A protein surface that mixes charged side chains with aromatic rings poses an awkward chemical problem. A binder has to cover the nonpolar parts while giving any polar group it buries a replacement for the water it loses. The target here, a DUF1653 domain-containing protein, offered such a surface, with lysines and aspartates lying among tyrosines and a proline.

Target sequence: MSQGVAPLPLLLYNKWEVHGVDLRKYISPGDKYVHYNNNMQYVVLGISKNATNGFEDDEDDVAYMDVLTGQLYHRKISEFLSDAEKEMQKVKRFIPSGYANVHFLGKKGEVVVEQLFIRG

Starting design, an 80-residue helical minibinder: QEAKDRIVEALAGSPDPQANVDELAYFVDALATGSIETLTGARSKEALAEFAKKSPEEQLKLIDELWQMVKNARRELRRQ

Co-folded model of the target and the binder:
Amino acid sequence: MSQGVAPLPLLLYNKWEVHGVDLRKYISPGDKYVHYNNNMQYVVLGISKNATNGFEDDEDDVAYMDVLTGQLYHRKISEFLSDAEKEMQKVKRFIPSGYANVHFLGKKGEVVVEQLFIRG
Amino acid sequence: QEAKDRIVEALAGSPDPQANVDELAYFVDALATGSIETLTGARSKEALAEFAKKSPEEQLKLIDELWQMVKNARRELRRQ
Repeated sequence: MSQGVAPLPLLLYNKWEVHGVDLRKYISPGDKYVHYNNNMQYVVLGISKNATNGFEDDEDDVAYMDVLTGQLYHRKISEFLSDAEKEMQKVKRFIPSGYANVHFLGKKGEVVVEQLFIRG
Repeated sequence: QEAKDRIVEALAGSPDPQANVDELAYFVDALATGSIETLTGARSKEALAEFAKKSPEEQLKLIDELWQMVKNARRELRRQ
């Protein structure tokens, strides 16, 4: 017997986008991602706040690093977590791909990455 | 059987534990951002159907529970 096509109600998805989801809690230092298009790996270093005078209320950024080159990047949280399109299909712009250890040296803002690759 | 366990079971399509954890992380990311259109595979649709049965309040709690399962699984895999 076939399962009927029962699309999820649009209202449920809209309610899902409702207040109370703090996106910052779903991104942690050490989370690794592959970019959907260039397939390079990145490790999250943390969430950074905009400290430029006059822009302190701007959306926080995800600070991340190319695991091969060490190049640092940042994007607004909403952009980091946004959808992209590849081969006519919606995908996440950054695709979870494991975890790496990231060590902070207290509150000085220093970031220490002891291992960029956990599993060889 | 709790909803979180049914969702994890639905998403576990690989013999590689790391791949299953990454699929769960992808699922949680999509739920947290409302990116339902990125959930296109059969296993993802089955998991989404289980999630959609819950009230909005239960859904918010379930996202947190699933994310905690991702974090715990990552910690466990590091010890192996």

All structures and outcomes below were predicted by computer, and none was tested experimentally. Each round made one or two substitutions in the current lead, initially the starting design, and compared the variant with it.

Round 1 tried T33W/Q59R, and the predicted effect on binding was strongly negative. The binder's Thr33, in helix 2, had rested against target Leu81 and hydrogen-bonded to Lys92, while its Gln59, in helix 4, lay against target Trp16. The variant could not be placed on the target with confidence. Tryptophan may have been too large for the threonine's spot, but the two substitutions were not tested separately.

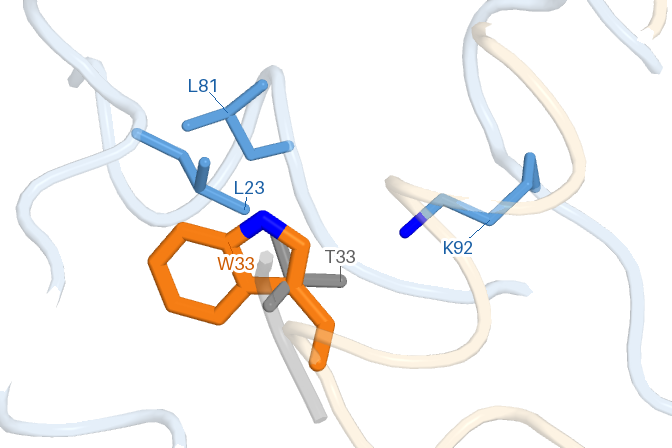
T33W near target Leu23, Leu81 and Lys92, with the old side chain in gray, the new one in orange and target residues in blue. Each close-up shows one of several predicted models, with close polar atoms joined by dashes; the text goes by what most predictions agree on, which may be fewer bonds.

In round 2, L60A was flagged for a possible loss of predicted affinity. The binder's Leu60, in helix 4, had leaned on target Trp16, whereas alanine kept no consistent contact. In this pose, the shorter side chain probably could not reach the ring.

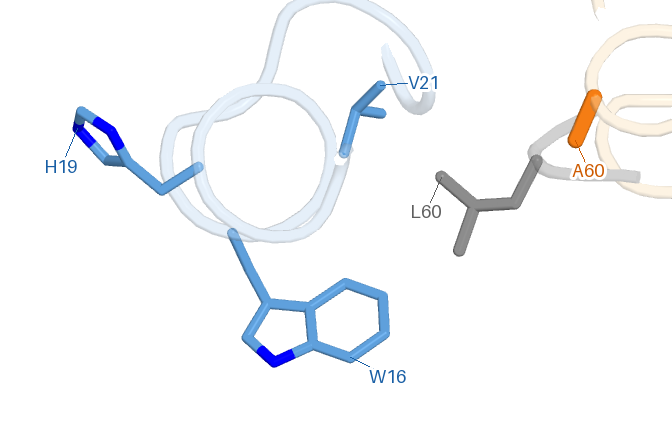
L60A beside target Trp16, His19 and Val21.

With E37V in round 3, computed binding came out much weaker than for the current lead. Glu37, in a binder loop, had lain along target Lys90, and the valine variant had no reliable bound pose. Valine lacks glutamate's reach and negative charge, both plausibly useful beside a lysine.

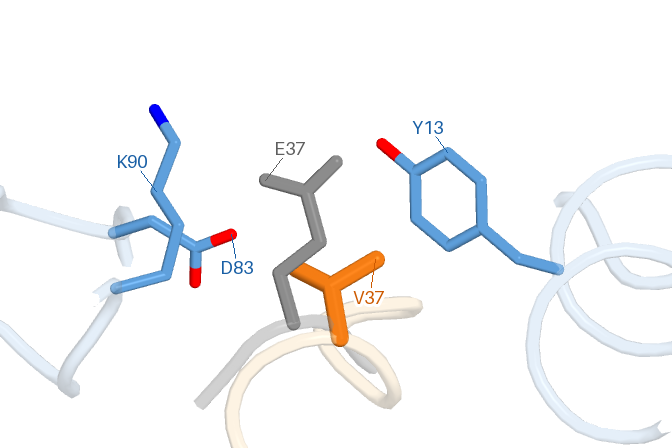
E37V with target Tyr13, Asp83 and Lys90.

The L77E variant of round 4 was predicted to bind less avidly than the current lead. Neither side chain at this helix 4 position made lasting contact with the target. Elsewhere, binder Asp29 even gained a salt bridge to target Lys92, so the contacts did not explain the decline.

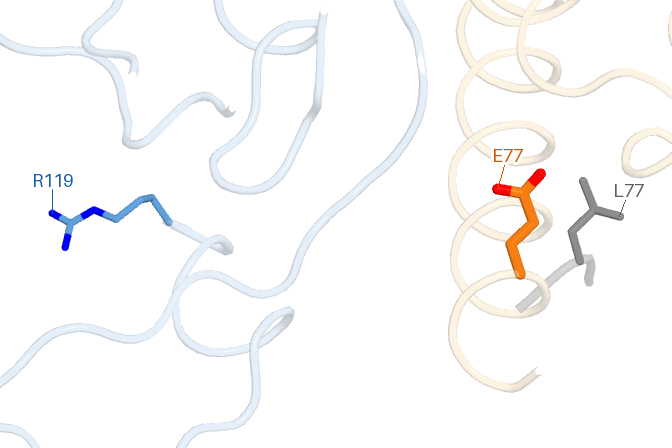
L77E shown with target Arg119.

Round 5 made W67K, whose modelled effect on binding was sharply negative. The binder's Trp67, in helix 4, had packed against target Tyr26 and hydrogen-bonded to the backbone of target Lys25. With lysine, no convincing complex emerged. An indole combines a broad face with a rigidly held hydrogen-bond donor, which a flexible lysine probably could not imitate.

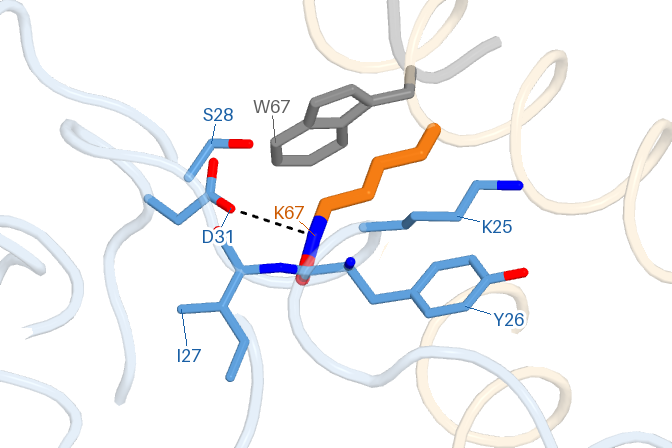
W67K among target Lys25, Tyr26, Ile27, Ser28 and Asp31.

Round 6 flagged the binder substitution Y26D for a possible large drop in predicted affinity. The binder's own Tyr26, in helix 2, had nestled against target Lys92, Ile95 and Pro96 and hydrogen-bonded to the Lys92 backbone. Aspartate left the pose uncertain, likely because it was too short for that bond and put a charge against largely nonpolar surface.

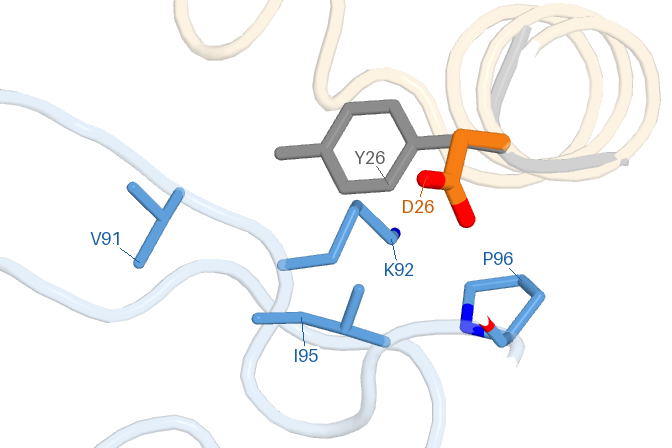
Y26D laid onto the earlier design's pose, with target Val91, Lys92, Ile95 and Pro96.

With L31Y in round 7, predicted binding was far weaker than for the current lead. The binder's Leu31, in helix 2, had only grazed target Trp16, yet the variant lacked a trustworthy pose. So marginal a contact explained little, although the larger ring might have disturbed the binder's own packing.

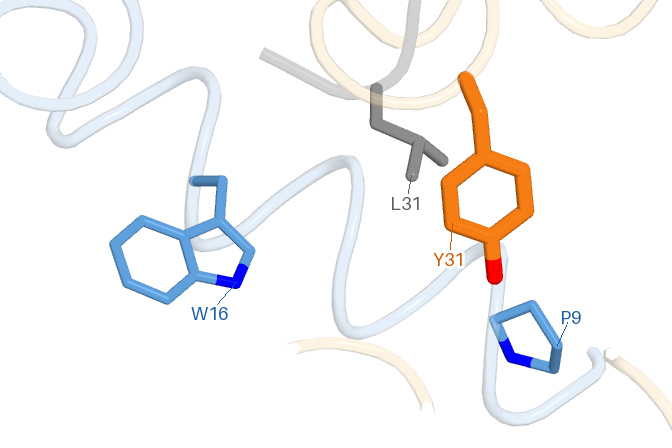
L31Y near target Pro9 and Trp16.

Round 8's variant, F51Q, was expected to bind much less avidly than the current lead. Phe51, in the binder's helix 3, had sat against target Trp16, and glutamine gave no dependable placement. Trading an aromatic ring for a polar amide may have cost packing against the target, within the binder, or both.

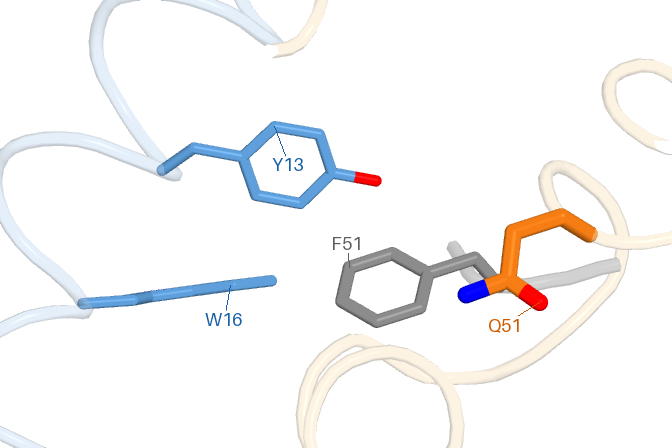
F51Q alongside target Tyr13 and Trp16.

Round 9 tested V28N, and the computed effect on binding was heavily negative. The binder's Val28, in helix 2, had touched target Tyr26, while the asparagine variant could not be positioned reliably. An amide is costlier to strip of water than valine's methyl groups, which may have made it a poor neighbor for the ring.

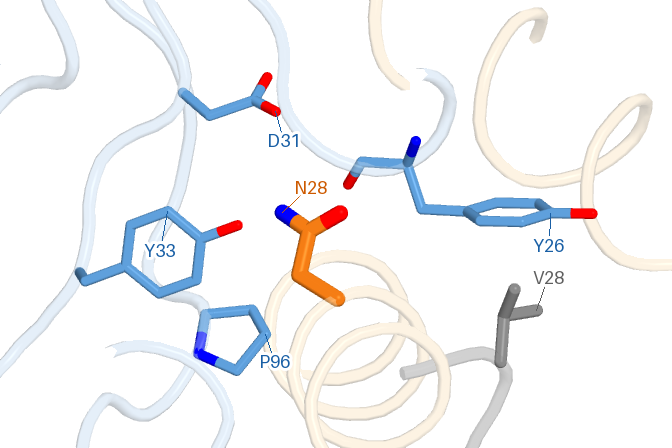
V28N laid onto the earlier design's pose, with target Tyr26, Asp31, Tyr33 and Pro96.

In round 10, I36Y was flagged for a possible gain in predicted affinity, and the variant became the current lead. Ile36, in the binder's loop, had contacted target Tyr13, but tyrosine found no steady partner. The pose shifted, and binder Leu60 and Ile63 both came away from target Trp16. Those losses did not explain the gain, which may have reflected the new orientation as a whole.

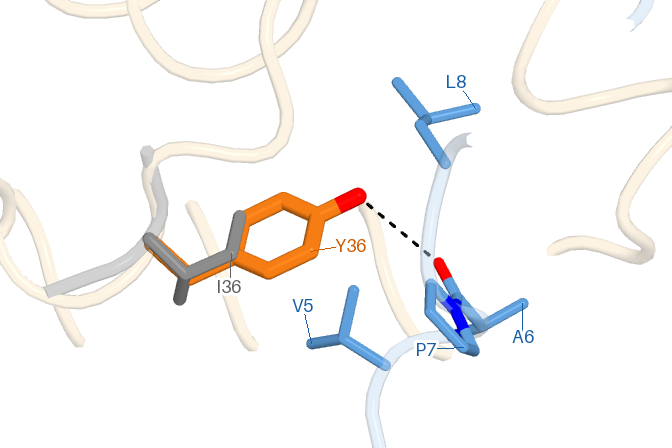
I36Y with the old binder laid onto the new pose, showing target Val5, Ala6, Pro7 and Leu8.

With D29Y/I63W in round 11, modelled binding came out far weaker than for the current lead. In helix 2, binder Asp29 had only brushed target Tyr26, Tyr33, Lys92 and Pro96, whereas tyrosine pressed against all of them and Leu81. In helix 4, binder position 63 exchanged target Tyr26 for His19 and Val21.

The pose moved, adding packing from binder Ser35 to target Lys92 and from binder Arg74 to target Ser97 and Gly98. However, binder Asp22 lost its hold on target Pro96 and Ser97 and its hydrogen bond to the Gly98 backbone. Either large ring, or both, may have levered the binder out of a better fit.

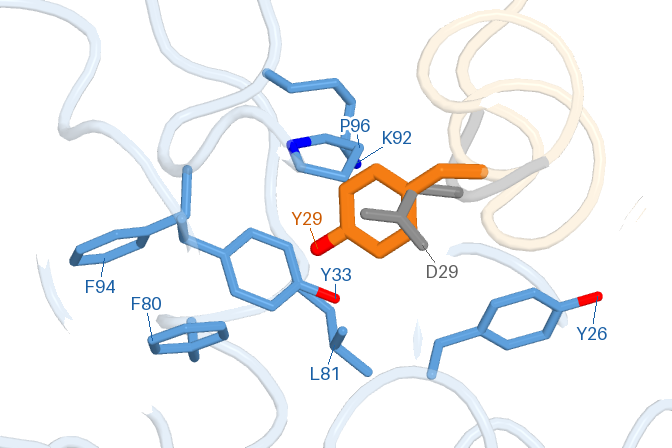
D29Y amid target Tyr26, Tyr33, Phe80, Leu81, Lys92, Phe94 and Pro96.

The A30L/L48E variant of round 12 was predicted to bind far less avidly than the current lead. Binder Ala30, in helix 2, had scarcely reached target Lys92, and binder Leu48, in helix 3, had no stable target contact by then. The pair yielded no credible pose. Crowding at position 30 or a destabilizing charge at 48 was possible, but the contacts could not settle it.

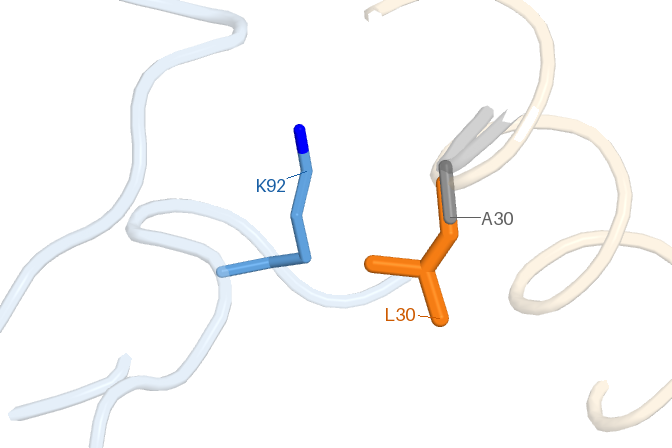
A30L next to target Lys92.

Round 13 introduced A52E/R78A, with a positive effect on predicted binding, and both substitutions were carried forward alongside I36Y. Binder position 52, in helix 3, had no persistent target contact before or after. In helix 4, binder Arg78 had hydrogen-bonded to target Tyr99 and lain against it and Asn101, while alanine kept only the packing on Tyr99. The pose also shifted. Both changes made the binder more negative, which might suit a lysine-bearing site, but neither could be credited alone.

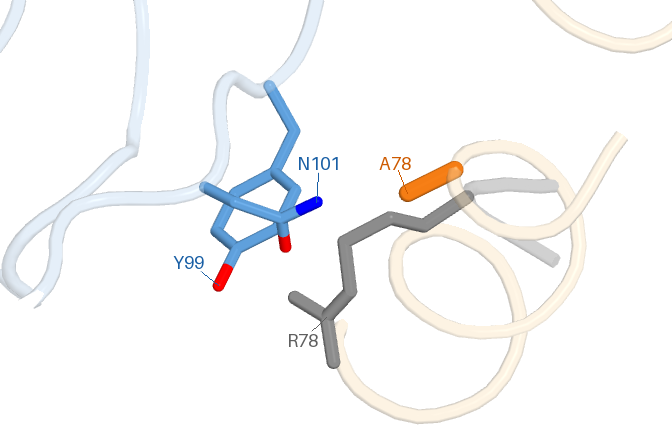
R78A with target Tyr99 and Asn101.

Round 14 flagged T38E for a possible steep loss of computed affinity. The binder's loop residue Thr38 had fitted against target Lys90, Val91 and Lys92, and glutamate left no well-defined complex. An acid might seem a natural partner for those lysines, but the compact shape of threonine probably mattered more.

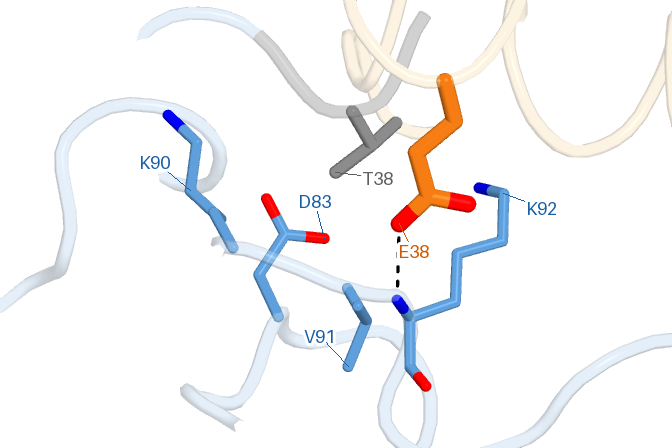
T38E beside target Asp83, Lys90, Val91 and Lys92.

With D29L in round 15, predicted binding came out stronger, and this variant became the current lead. Where binder Asp29 had merely skimmed the surface, leucine settled onto target Tyr26 and Pro96. Binder Gln18 also gained contact with target Gly98, although binder Thr33 left target Leu81 and binder Asp64 lost its hydrogen bond to target Tyr26. A medium-sized nonpolar side chain seemed to suit these rings. The tyrosine of round 11 may have been too bulky, though I63W clouded that comparison.

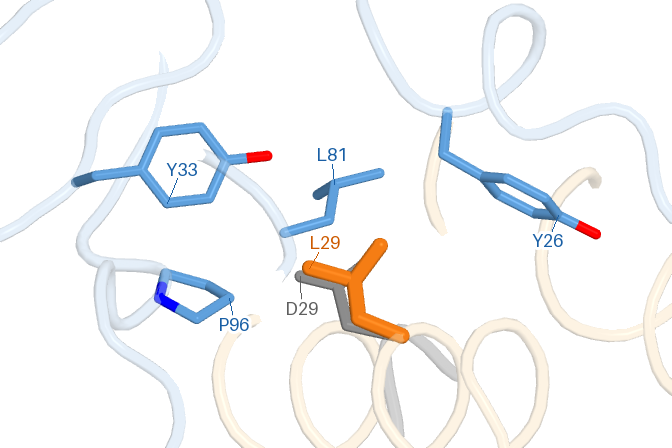
D29L among target Tyr26, Tyr33, Leu81 and Pro96.

The L60E variant of round 16 was expected to bind about as well as the current lead, which stayed in place. Binder Leu60 by then rested on target His19, and glutamate made no regular contact. Alanine here had been costly in round 2, when the leucine met target Trp16, so the position may have mattered less once the pose had moved.

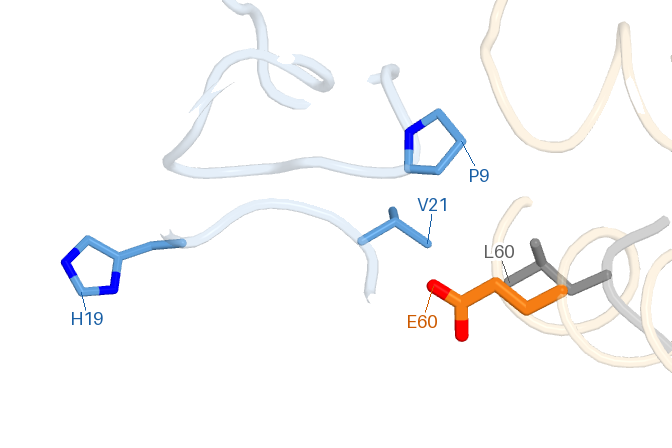
L60E near target Pro9, His19 and Val21.

The best design overall was the one from round 15, carrying D29L/I36Y/A52E/R78A. It ranked far above the start in the predictions, and its interface was modelled with confidence.

Final sequence: QEAKDRIVEALAGSPDPQANVDELAYFVLALATGSYETLTGARSKEALAEFEKKSPEEQLKLIDELWQMVKNARRELARQ

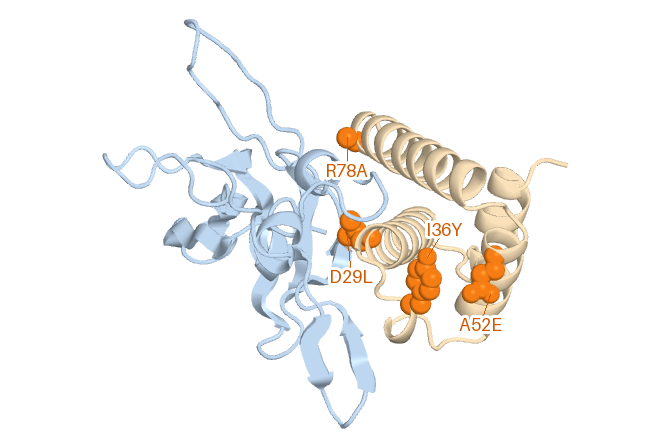
The whole final complex, with the target in pale blue, the binder in pale orange and side chains that differ from the start as orange spheres.

The predictions favored a binder built around aromatic side chains that both packed and hydrogen-bonded to the target's backbone: binder Tyr26 against target Lys92, Ile95 and Pro96, and binder Trp67 against target Lys25 and Tyr26. Near them, modest nonpolar residues did best, with valine at binder position 28 and leucine at 29. In the binder's loop, Glu37 and a compact Thr38 were preferred along the target strand from Lys90 to Lys92.

Polar contacts completed the modelled interface, though none was tested by a single substitution of its own. Binder Asp22 bonded to the backbone of target Gly98, binder Thr33 and Ser35 to target Lys92, and Ser35 also to target Asp83. Binder Asp64 and Arg74 formed salt bridges with target Lys25 and Asp31, respectively.

The predictions went against putting charges in place of the aromatic anchors or Thr38, polar amides at binder positions 28 and 51, valine at 37 and tyrosine at 31. Extra bulk and extra contacts were no guarantee of improvement. What they favored was a close nonpolar fit over the target's Tyr26 and Pro96, with the surrounding hydrogen bonds to its backbone left intact.